# Reshaping a minibinder for a bacterial MmcQ/YjbR protein

A tryptophan lay on a strand of the target, with a methionine, a valine and other aromatic rings for company and charged side chains around the edge. That was our site, and it belonged to a bacterial DNA-binding protein of the MmcQ/YjbR family.

Here was the target: MTDDPLPRLRRICLALPESTEKEAWGDPTFRVRDKIFAMMKYGDGRISMWCKAPPGVQSILVGADPKRFFVPPYVGHKGWIGVRLDITIDWDEVATHAQESYRMTAPRRRRARLDHTQPTTRTGADSARTQTKGKIR

And here was the starting minibinder, 65 residues long: MPENYSPEIQELLEILKKQLKGNPDDPDFRSALKIQVDDLKAEQPAYKEGKYKSPEDFVKAIRKQ

The predicted pose of the binder on its target:
Amino acid sequence: MTDDPLPRLRRICLALPESTEKEAWGDPTFRVRDKIFAMMKYGDGRISMWCKAPPGVQSILVGADPKRFFVPPYVGHKGWIGVRLDITIDWDEVATHAQESYRMTAPRRRRARLDHTQPTTRTGADSARTQTKGKIR
Amino acid sequence: MPENYSPEIQELLEILKKQLKGNPDDPDFRSALKIQVDDLKAEQPAYKEGKYKSPEDFVKAIRKQ
């Protein structure tokens, strides 16, 4: 059993170009151009990540694996998904979801500097680390 | 209300709260507001230029994007 998924989620999200972390009400948020693309959610004895999903993907994931994927409240019509991080975790899948949310959130010109549609197993690319960690507002 | 938003963003936030019909004490409602307030701020220049017919139409468009 993994004790704390946050360090691993940080590594995934902060490897993305110009991404930053900001705490909102005790929940870490990961942002590009000050827009949230992923959020760690604690509460109700659960740990999860909220992130954006491409059109149509929310219903597919939740339908196929409702134990791992759920529709977050209040943002479901925007296509967001919740990904449980307090049960068995497939970190390659989590990384894929975080990366897709980032792509949908980042400006298109910024996106031209990434591997286009194929995140490789080497998603911790060194050149993607841009850090503003620890700034709390 | 923990944030000091501008009067315009505060007005839009109140509309957003009404449209979402959430429980103010629900931490998930607050998270959802944060996500969408960021989108409101990003589109605020176009809103000020009259892109949307009303504040309610602007907030509705942000909720759906």

All the structures and binding effects that follow were model predictions, so experiments might tell a different story.

The tryptophan was the target's W50. The binder laid its second helix across it, while its opening loop reached the target's W25 and its third helix met the target's H77 and K78. Each mutant was built on, and compared with, the best design up to that point, which we will call the working design.

## P2N

The P2N mutant performed about as well as the starting design in silico. Proline in the binder's opening loop had rested against the target's W25, whereas asparagine only grazed the ring, and the hydrogen bond from the binder's R63 backbone to the target's H77 also disappeared. Neither loss seemed to matter much, but with nothing gained, proline stayed.

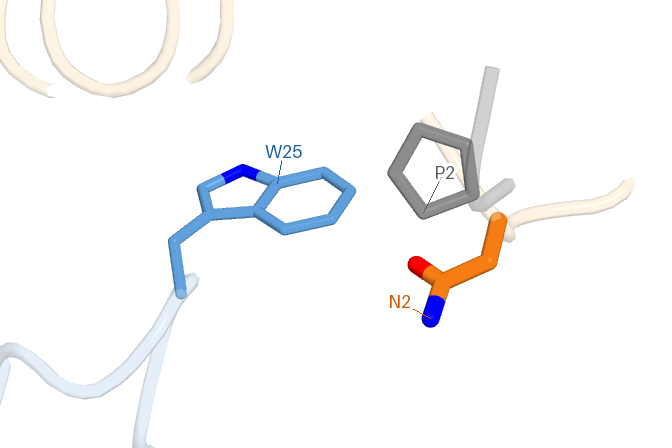
P2N beside the target's W25, with the old side chain in gray, the new one in orange and the target in blue. Dashes in these pictures mark polar contacts in a single prediction; some don't hold up in repeat predictions, and the text doesn't count them.

## S31P

S31P was predicted to diminish binding. Serine in the binder's second helix had sat against the target's M39, K41 and W50 and hydrogen-bonded to K41. Proline touched W25 and M39 instead, and the binder's I35 lost its contact with W50. Proline has no hydroxyl and tends to disturb a helix, and either could have contributed. The change was dropped.

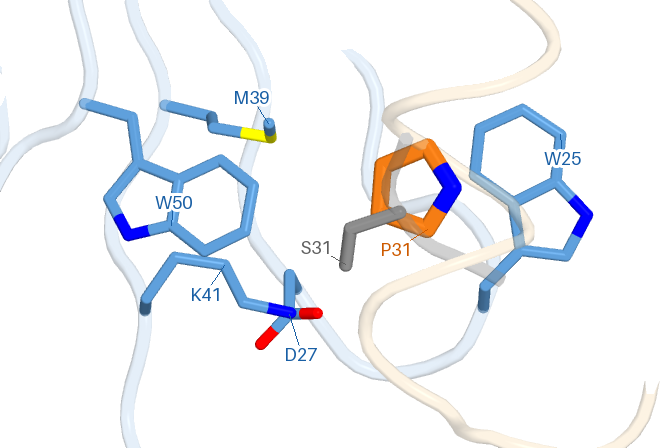
S31P among the target's W25, D27, M39, K41 and W50.

## L20M+D28M

The calculation disfavored L20M+D28M. In the binder's first helix, M20 settled against the target's Y74, which leucine had hardly reached. In the second, M28 lay against the target's K41, D44, W50 and P73, but the aspartate's salt bridge to K41 was gone. The added packing may have been poor compensation for that charge pair, although the two changes were not separated. Neither was kept.

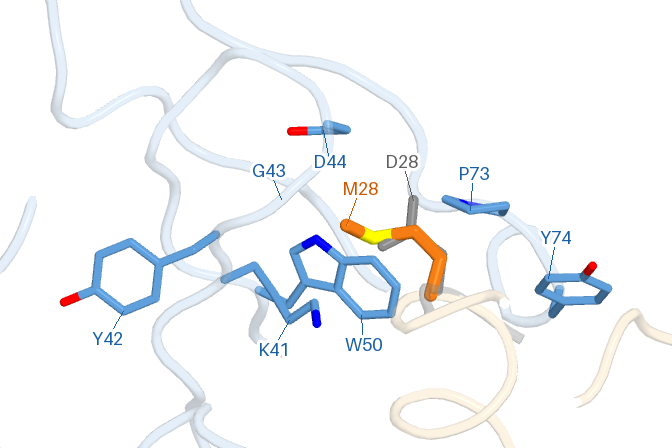
D28M with nearby target residues, including K41, D44, W50 and P73.

## F29L+I35R

F29L+I35R was predicted to be severely damaging. The binder's F29 had leaned on the target's Y74, and its I35 had occupied the hydrophobic patch formed by the target's M39, W50, V75 and W80. The mutant could not be placed reliably, leaving no new contacts to read. Pushing a charged arginine into that patch seemed the likelier problem, though losing the phenylalanine ring may have added to it. Both changes were discarded.

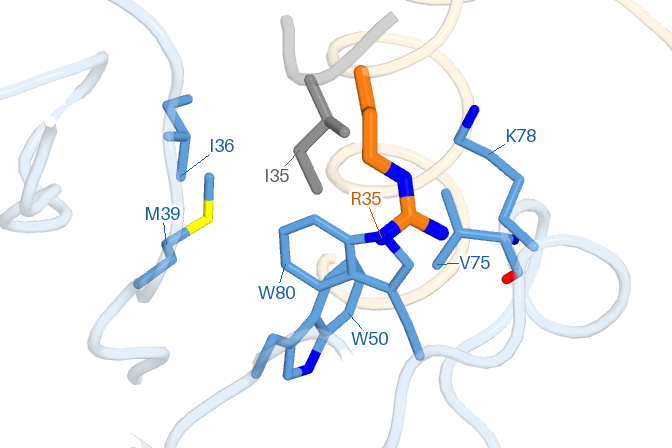
I35R, laid onto the earlier design's pose, with the target's I36, M39, W50, V75, K78 and W80.

## Q36R

With Q36R, predicted binding was essentially unchanged. Like the glutamine before it, this second-helix arginine lay along the target's K78, and it added a hydrogen bond to the backbone of the target's Y74. Meanwhile, the binder's I62 backbone lost its bond to K78. Gain and loss may have cancelled, and the working design retained glutamine.

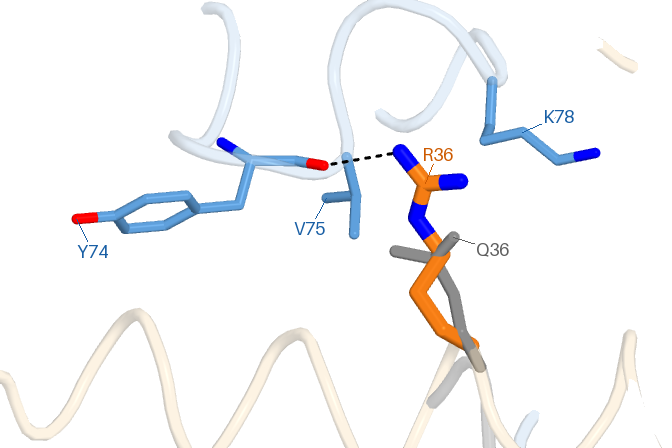
Q36R next to the target's Y74, V75 and K78.

## I62T

I62T was predicted to be tolerated, with no clear benefit. This residue in the binder's third helix hydrogen-bonded to the target's K78 through its backbone, and threonine preserved that bond. A backbone contact can survive a swap of side chain, which probably explained the indifference. Isoleucine remained.

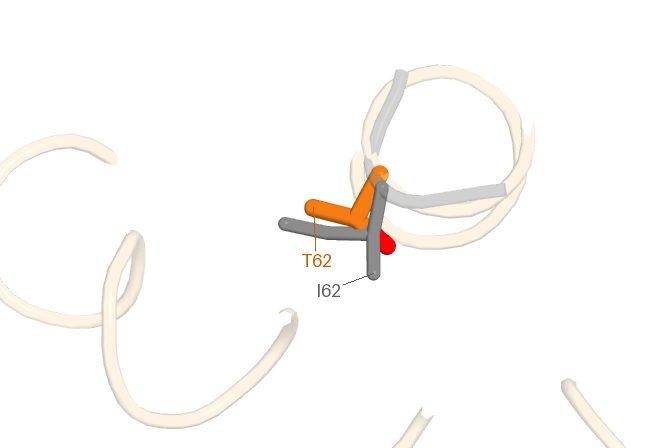
I62T, with no target residue close enough to be drawn.

## A32R+I62A

The A32R+I62A mutant badly underperformed in silico. The binder's small A32 had been tucked against the target's Y74, with the I62 backbone bonded to the target's K78, and afterward no dependable arrangement emerged. Arginine may have been too large for the alanine's place, or trimming residue 62 may have loosened the binder's own fold. The pair was set aside.

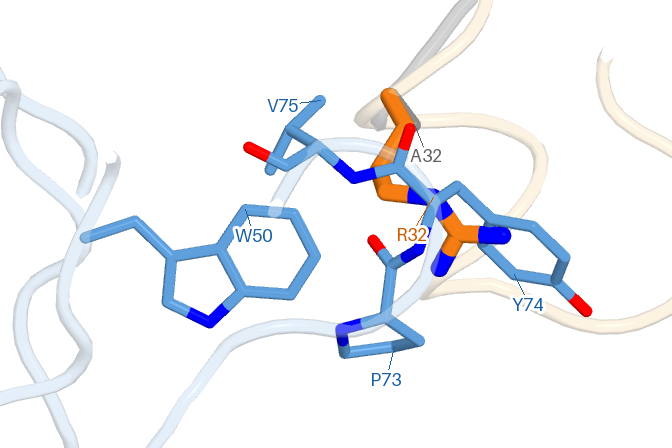
A32R, superimposed on the earlier design's pose, with the target's W50, P73, Y74 and V75.

## D26G+R63I

D26G+R63I was expected to hurt binding greatly. The binder's loop residue D26 had only brushed the target's Y74, and R63 had used its backbone to bond to the target's H77. Those modest contacts did not explain why the mutant's position on the target became uncertain. Glycine might have made the loop too flexible, but that was conjecture. Neither change went forward.

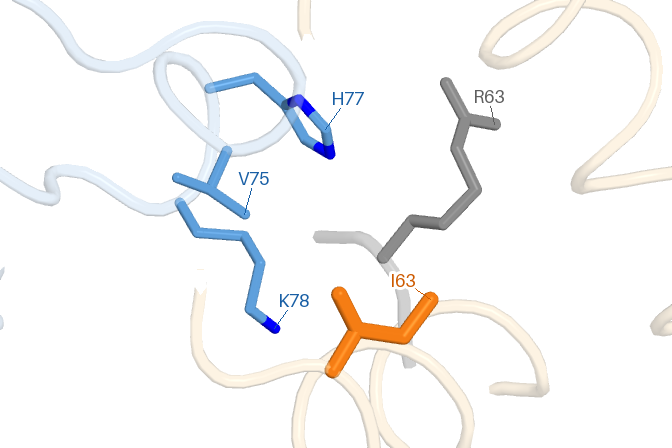
R63I, overlaid on the earlier design's pose, with the target's V75, H77 and K78.

## A32L+I62K

The calculation strongly disfavored A32L+I62K. Where the binder's A32 had met the target's Y74 and its I62 backbone had met K78, there was now no trustworthy complex to inspect. Both mutants that enlarged residue 32 had fared very poorly, suggesting a tight space. Each also altered residue 62, however, so the blame could not be assigned. The working design stood.

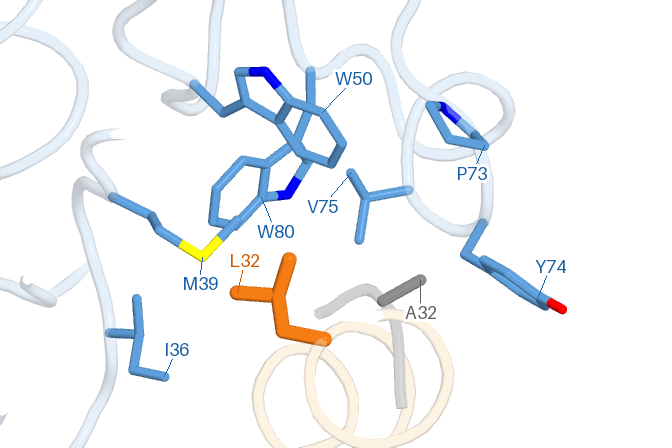
A32L with surrounding target residues, including W50, P73, Y74 and V75.

## D28W

On its own, D28W was predicted to diminish binding sharply. The binder's aspartate had paired with the target's K41 while fitting against W50 and P73, and with tryptophan the model found no convincing placement. As with the earlier methionine, a compact acid had given way to a larger neutral group, so lost charge and excess bulk were both plausible causes. Aspartate stayed.

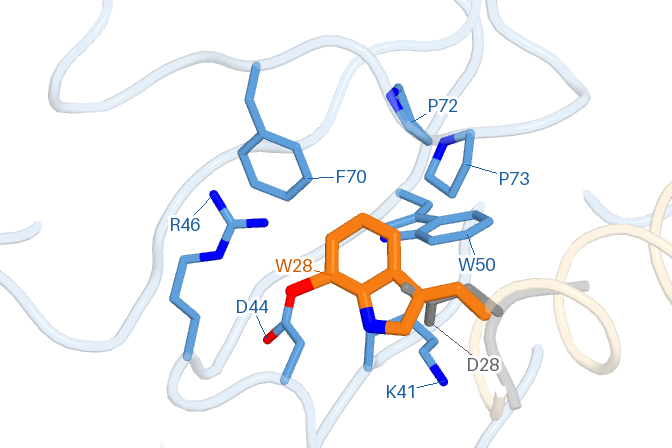
D28W with nearby target residues, including K41, D44, R46, W50 and P73.

## A42E

A42E outperformed the working design in silico. Alanine, well along the binder's second helix, had scarcely reached the target's K35, whereas glutamate formed a salt bridge with it. The extra length and negative charge apparently suited this lysine at the edge of the site. The mutant became the working design.

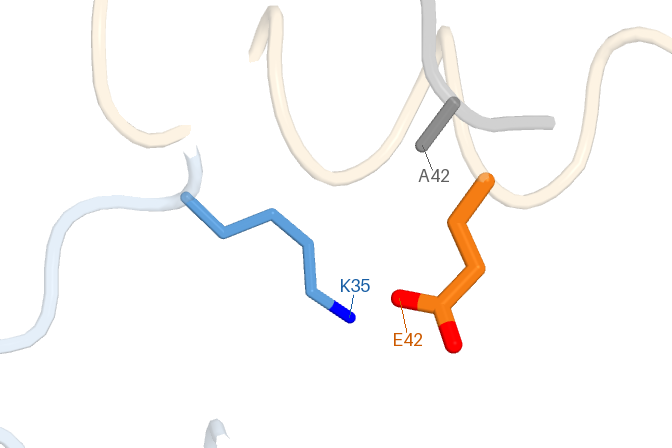
A42E beside the target's K35.

## D38S

D38S was expected to do serious harm to binding. In the new working design, the binder's D38 lay against the target's K35 and hydrogen-bonded to the backbone of the target's I36. The serine mutant had no reliably modelled fit. Shorter and uncharged, serine probably could neither reach that backbone nor complement the neighboring lysine, and it was not adopted.

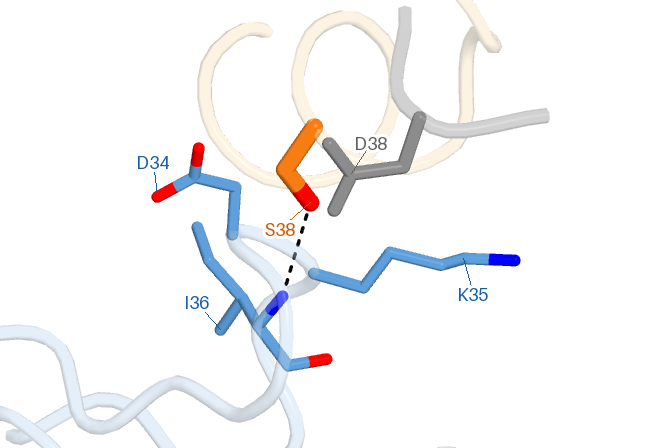
D38S alongside the target's D34, K35 and I36.

## K64Q

The K64Q mutant underperformed in silico. Lysine and glutamine alike made only glancing contact with the target's H77 from the end of the binder's third helix, so the contacts offered no explanation. Lysine was retained.

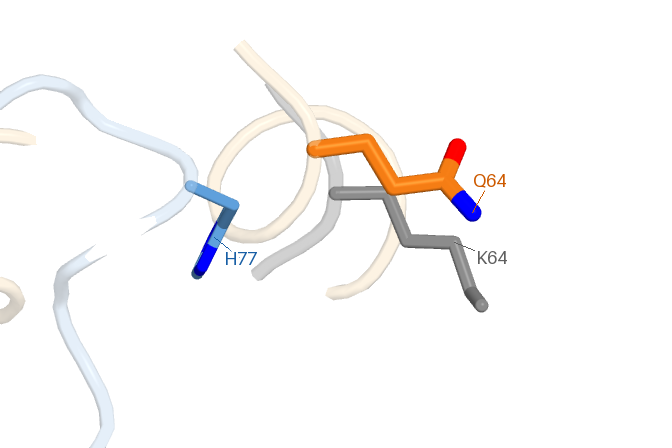
K64Q near the target's H77.

## R63Y

R63Y was disfavored by the calculation. The binder's tyrosine kept the backbone bond to the target's H77, rested against that histidine and hydrogen-bonded to the backbone of the target's Y74. The binder's Q36 also gained a bond to the target's K78. These additions did not account for the decline, a reminder that a busier interface need not be a better one. Arginine stayed.

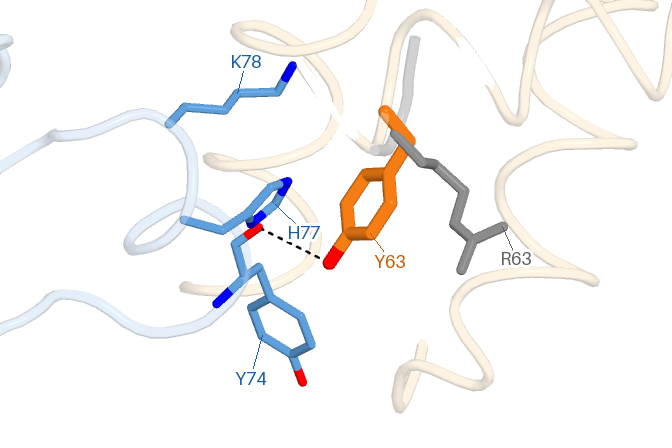
R63Y with the target's Y74, H77 and K78.

## S31N

S31N was predicted to be damaging. Asparagine kept the serine's contact with the target's M39 but gave up K41 and W50. Elsewhere, despite some new packing, the binder's E3 lost a salt bridge to the target's R31, its I35 lost touch with V75, and its D38 lost the bond to the I36 backbone. Together with proline, this suggested that larger residues at position 31 disturbed the seating of the helix. The change was left behind.

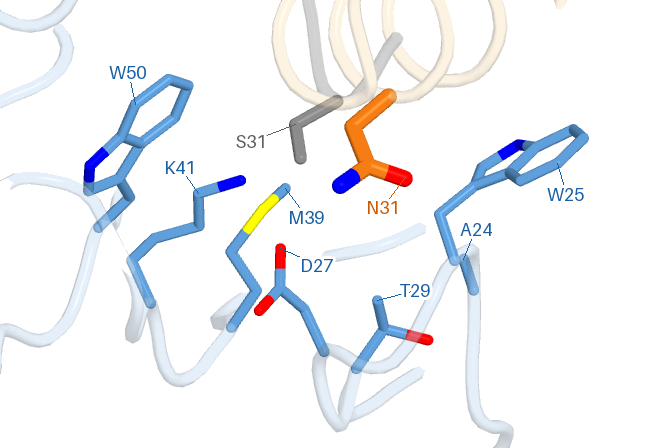
S31N amid target residues including W25, M39, K41 and W50.

## P27S+I35L

P27S+I35L was predicted to boost binding. The binder's P27 had only skimmed the target's D27 and K41, whereas serine hydrogen-bonded to K41. The binder's L35 held on to the target's M39, W50, V75 and W80 and also reached I36, while its K34 gained contact with M39. The new polar bond, the reshaped hydrophobic side chain or both could have been responsible. Both changes joined A42E in the working design.

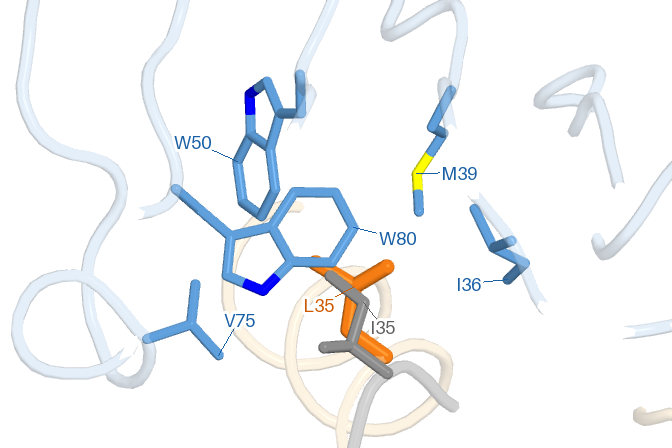
I35L among the target's I36, M39, W50, V75 and W80.

## S31G+K34L

The calculation favored S31G+K34L. By then the binder's S31 lay against the target's M39, K41 and W50 without its earlier hydrogen bond, and glycine left those residues almost untouched. At binder position 34, leucine gave up the lysine's salt bridge to the target's D27 and its bond to the A24 backbone, keeping contact with A24 and M39 and adding W25.

The binder's L20 and L33 also settled onto the target's Y74 and W25, respectively, while its D28 lost the salt bridge to K41. Perhaps a smaller residue 31 and a greasier residue 34 allowed closer hydrophobic packing, but neither change was tested alone. Both were kept.

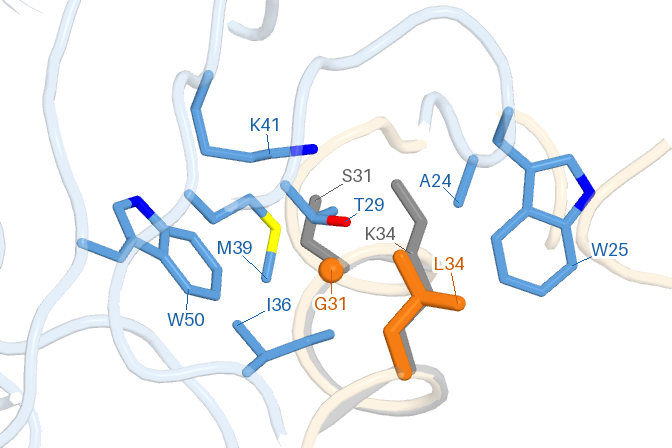
K34L and S31G with target residues including A24, W25, M39, K41 and W50.

## A42E+P27S+I35L+S31G+K34L

That mutant was the best design overall, and with these five changes it far outperformed the starting binder in silico, with a confidently modelled interface.

Its sequence was: MPENYSPEIQELLEILKKQLKGNPDDSDFRGALLLQVDDLKEEQPAYKEGKYKSPEDFVKAIRKQ

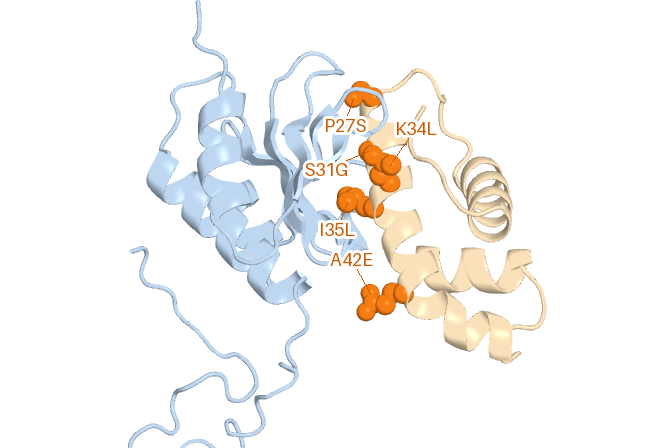
The whole final complex, with the target in pale blue, the binder in pale orange and the side chains that differ from the start as orange spheres.

So what did this target want? The predictions favored a helix with a hydrophobic center: leucine at binder position 35 on the target's I36, M39, W50, V75 and W80, leucines at 33 and 34 against W25, and the binder's L20, F29 and A32 around Y74. They favored a very small residue at binder position 31, and possibly at 32.

Around that center, they favored polar groups matched to the target's rim. The binder's S27 bonded to K41, its D38 to the I36 backbone, and its D39 and E42 paired with K78 and K35. A compact acid suited binder position 28, even though its partner shifted from the target's K41 to R46. The third helix held the target's H77 and K78 through its backbone, yet R63 and K64 were still preferred to the replacements tried.

The things to avoid, by these predictions, were bulky neutral residues at binder position 28, proline or asparagine at 31 and serine in place of the acid at 38. Less certainly, because they were only tried alongside other changes, the same went for large side chains at 32 and a positive charge at 35.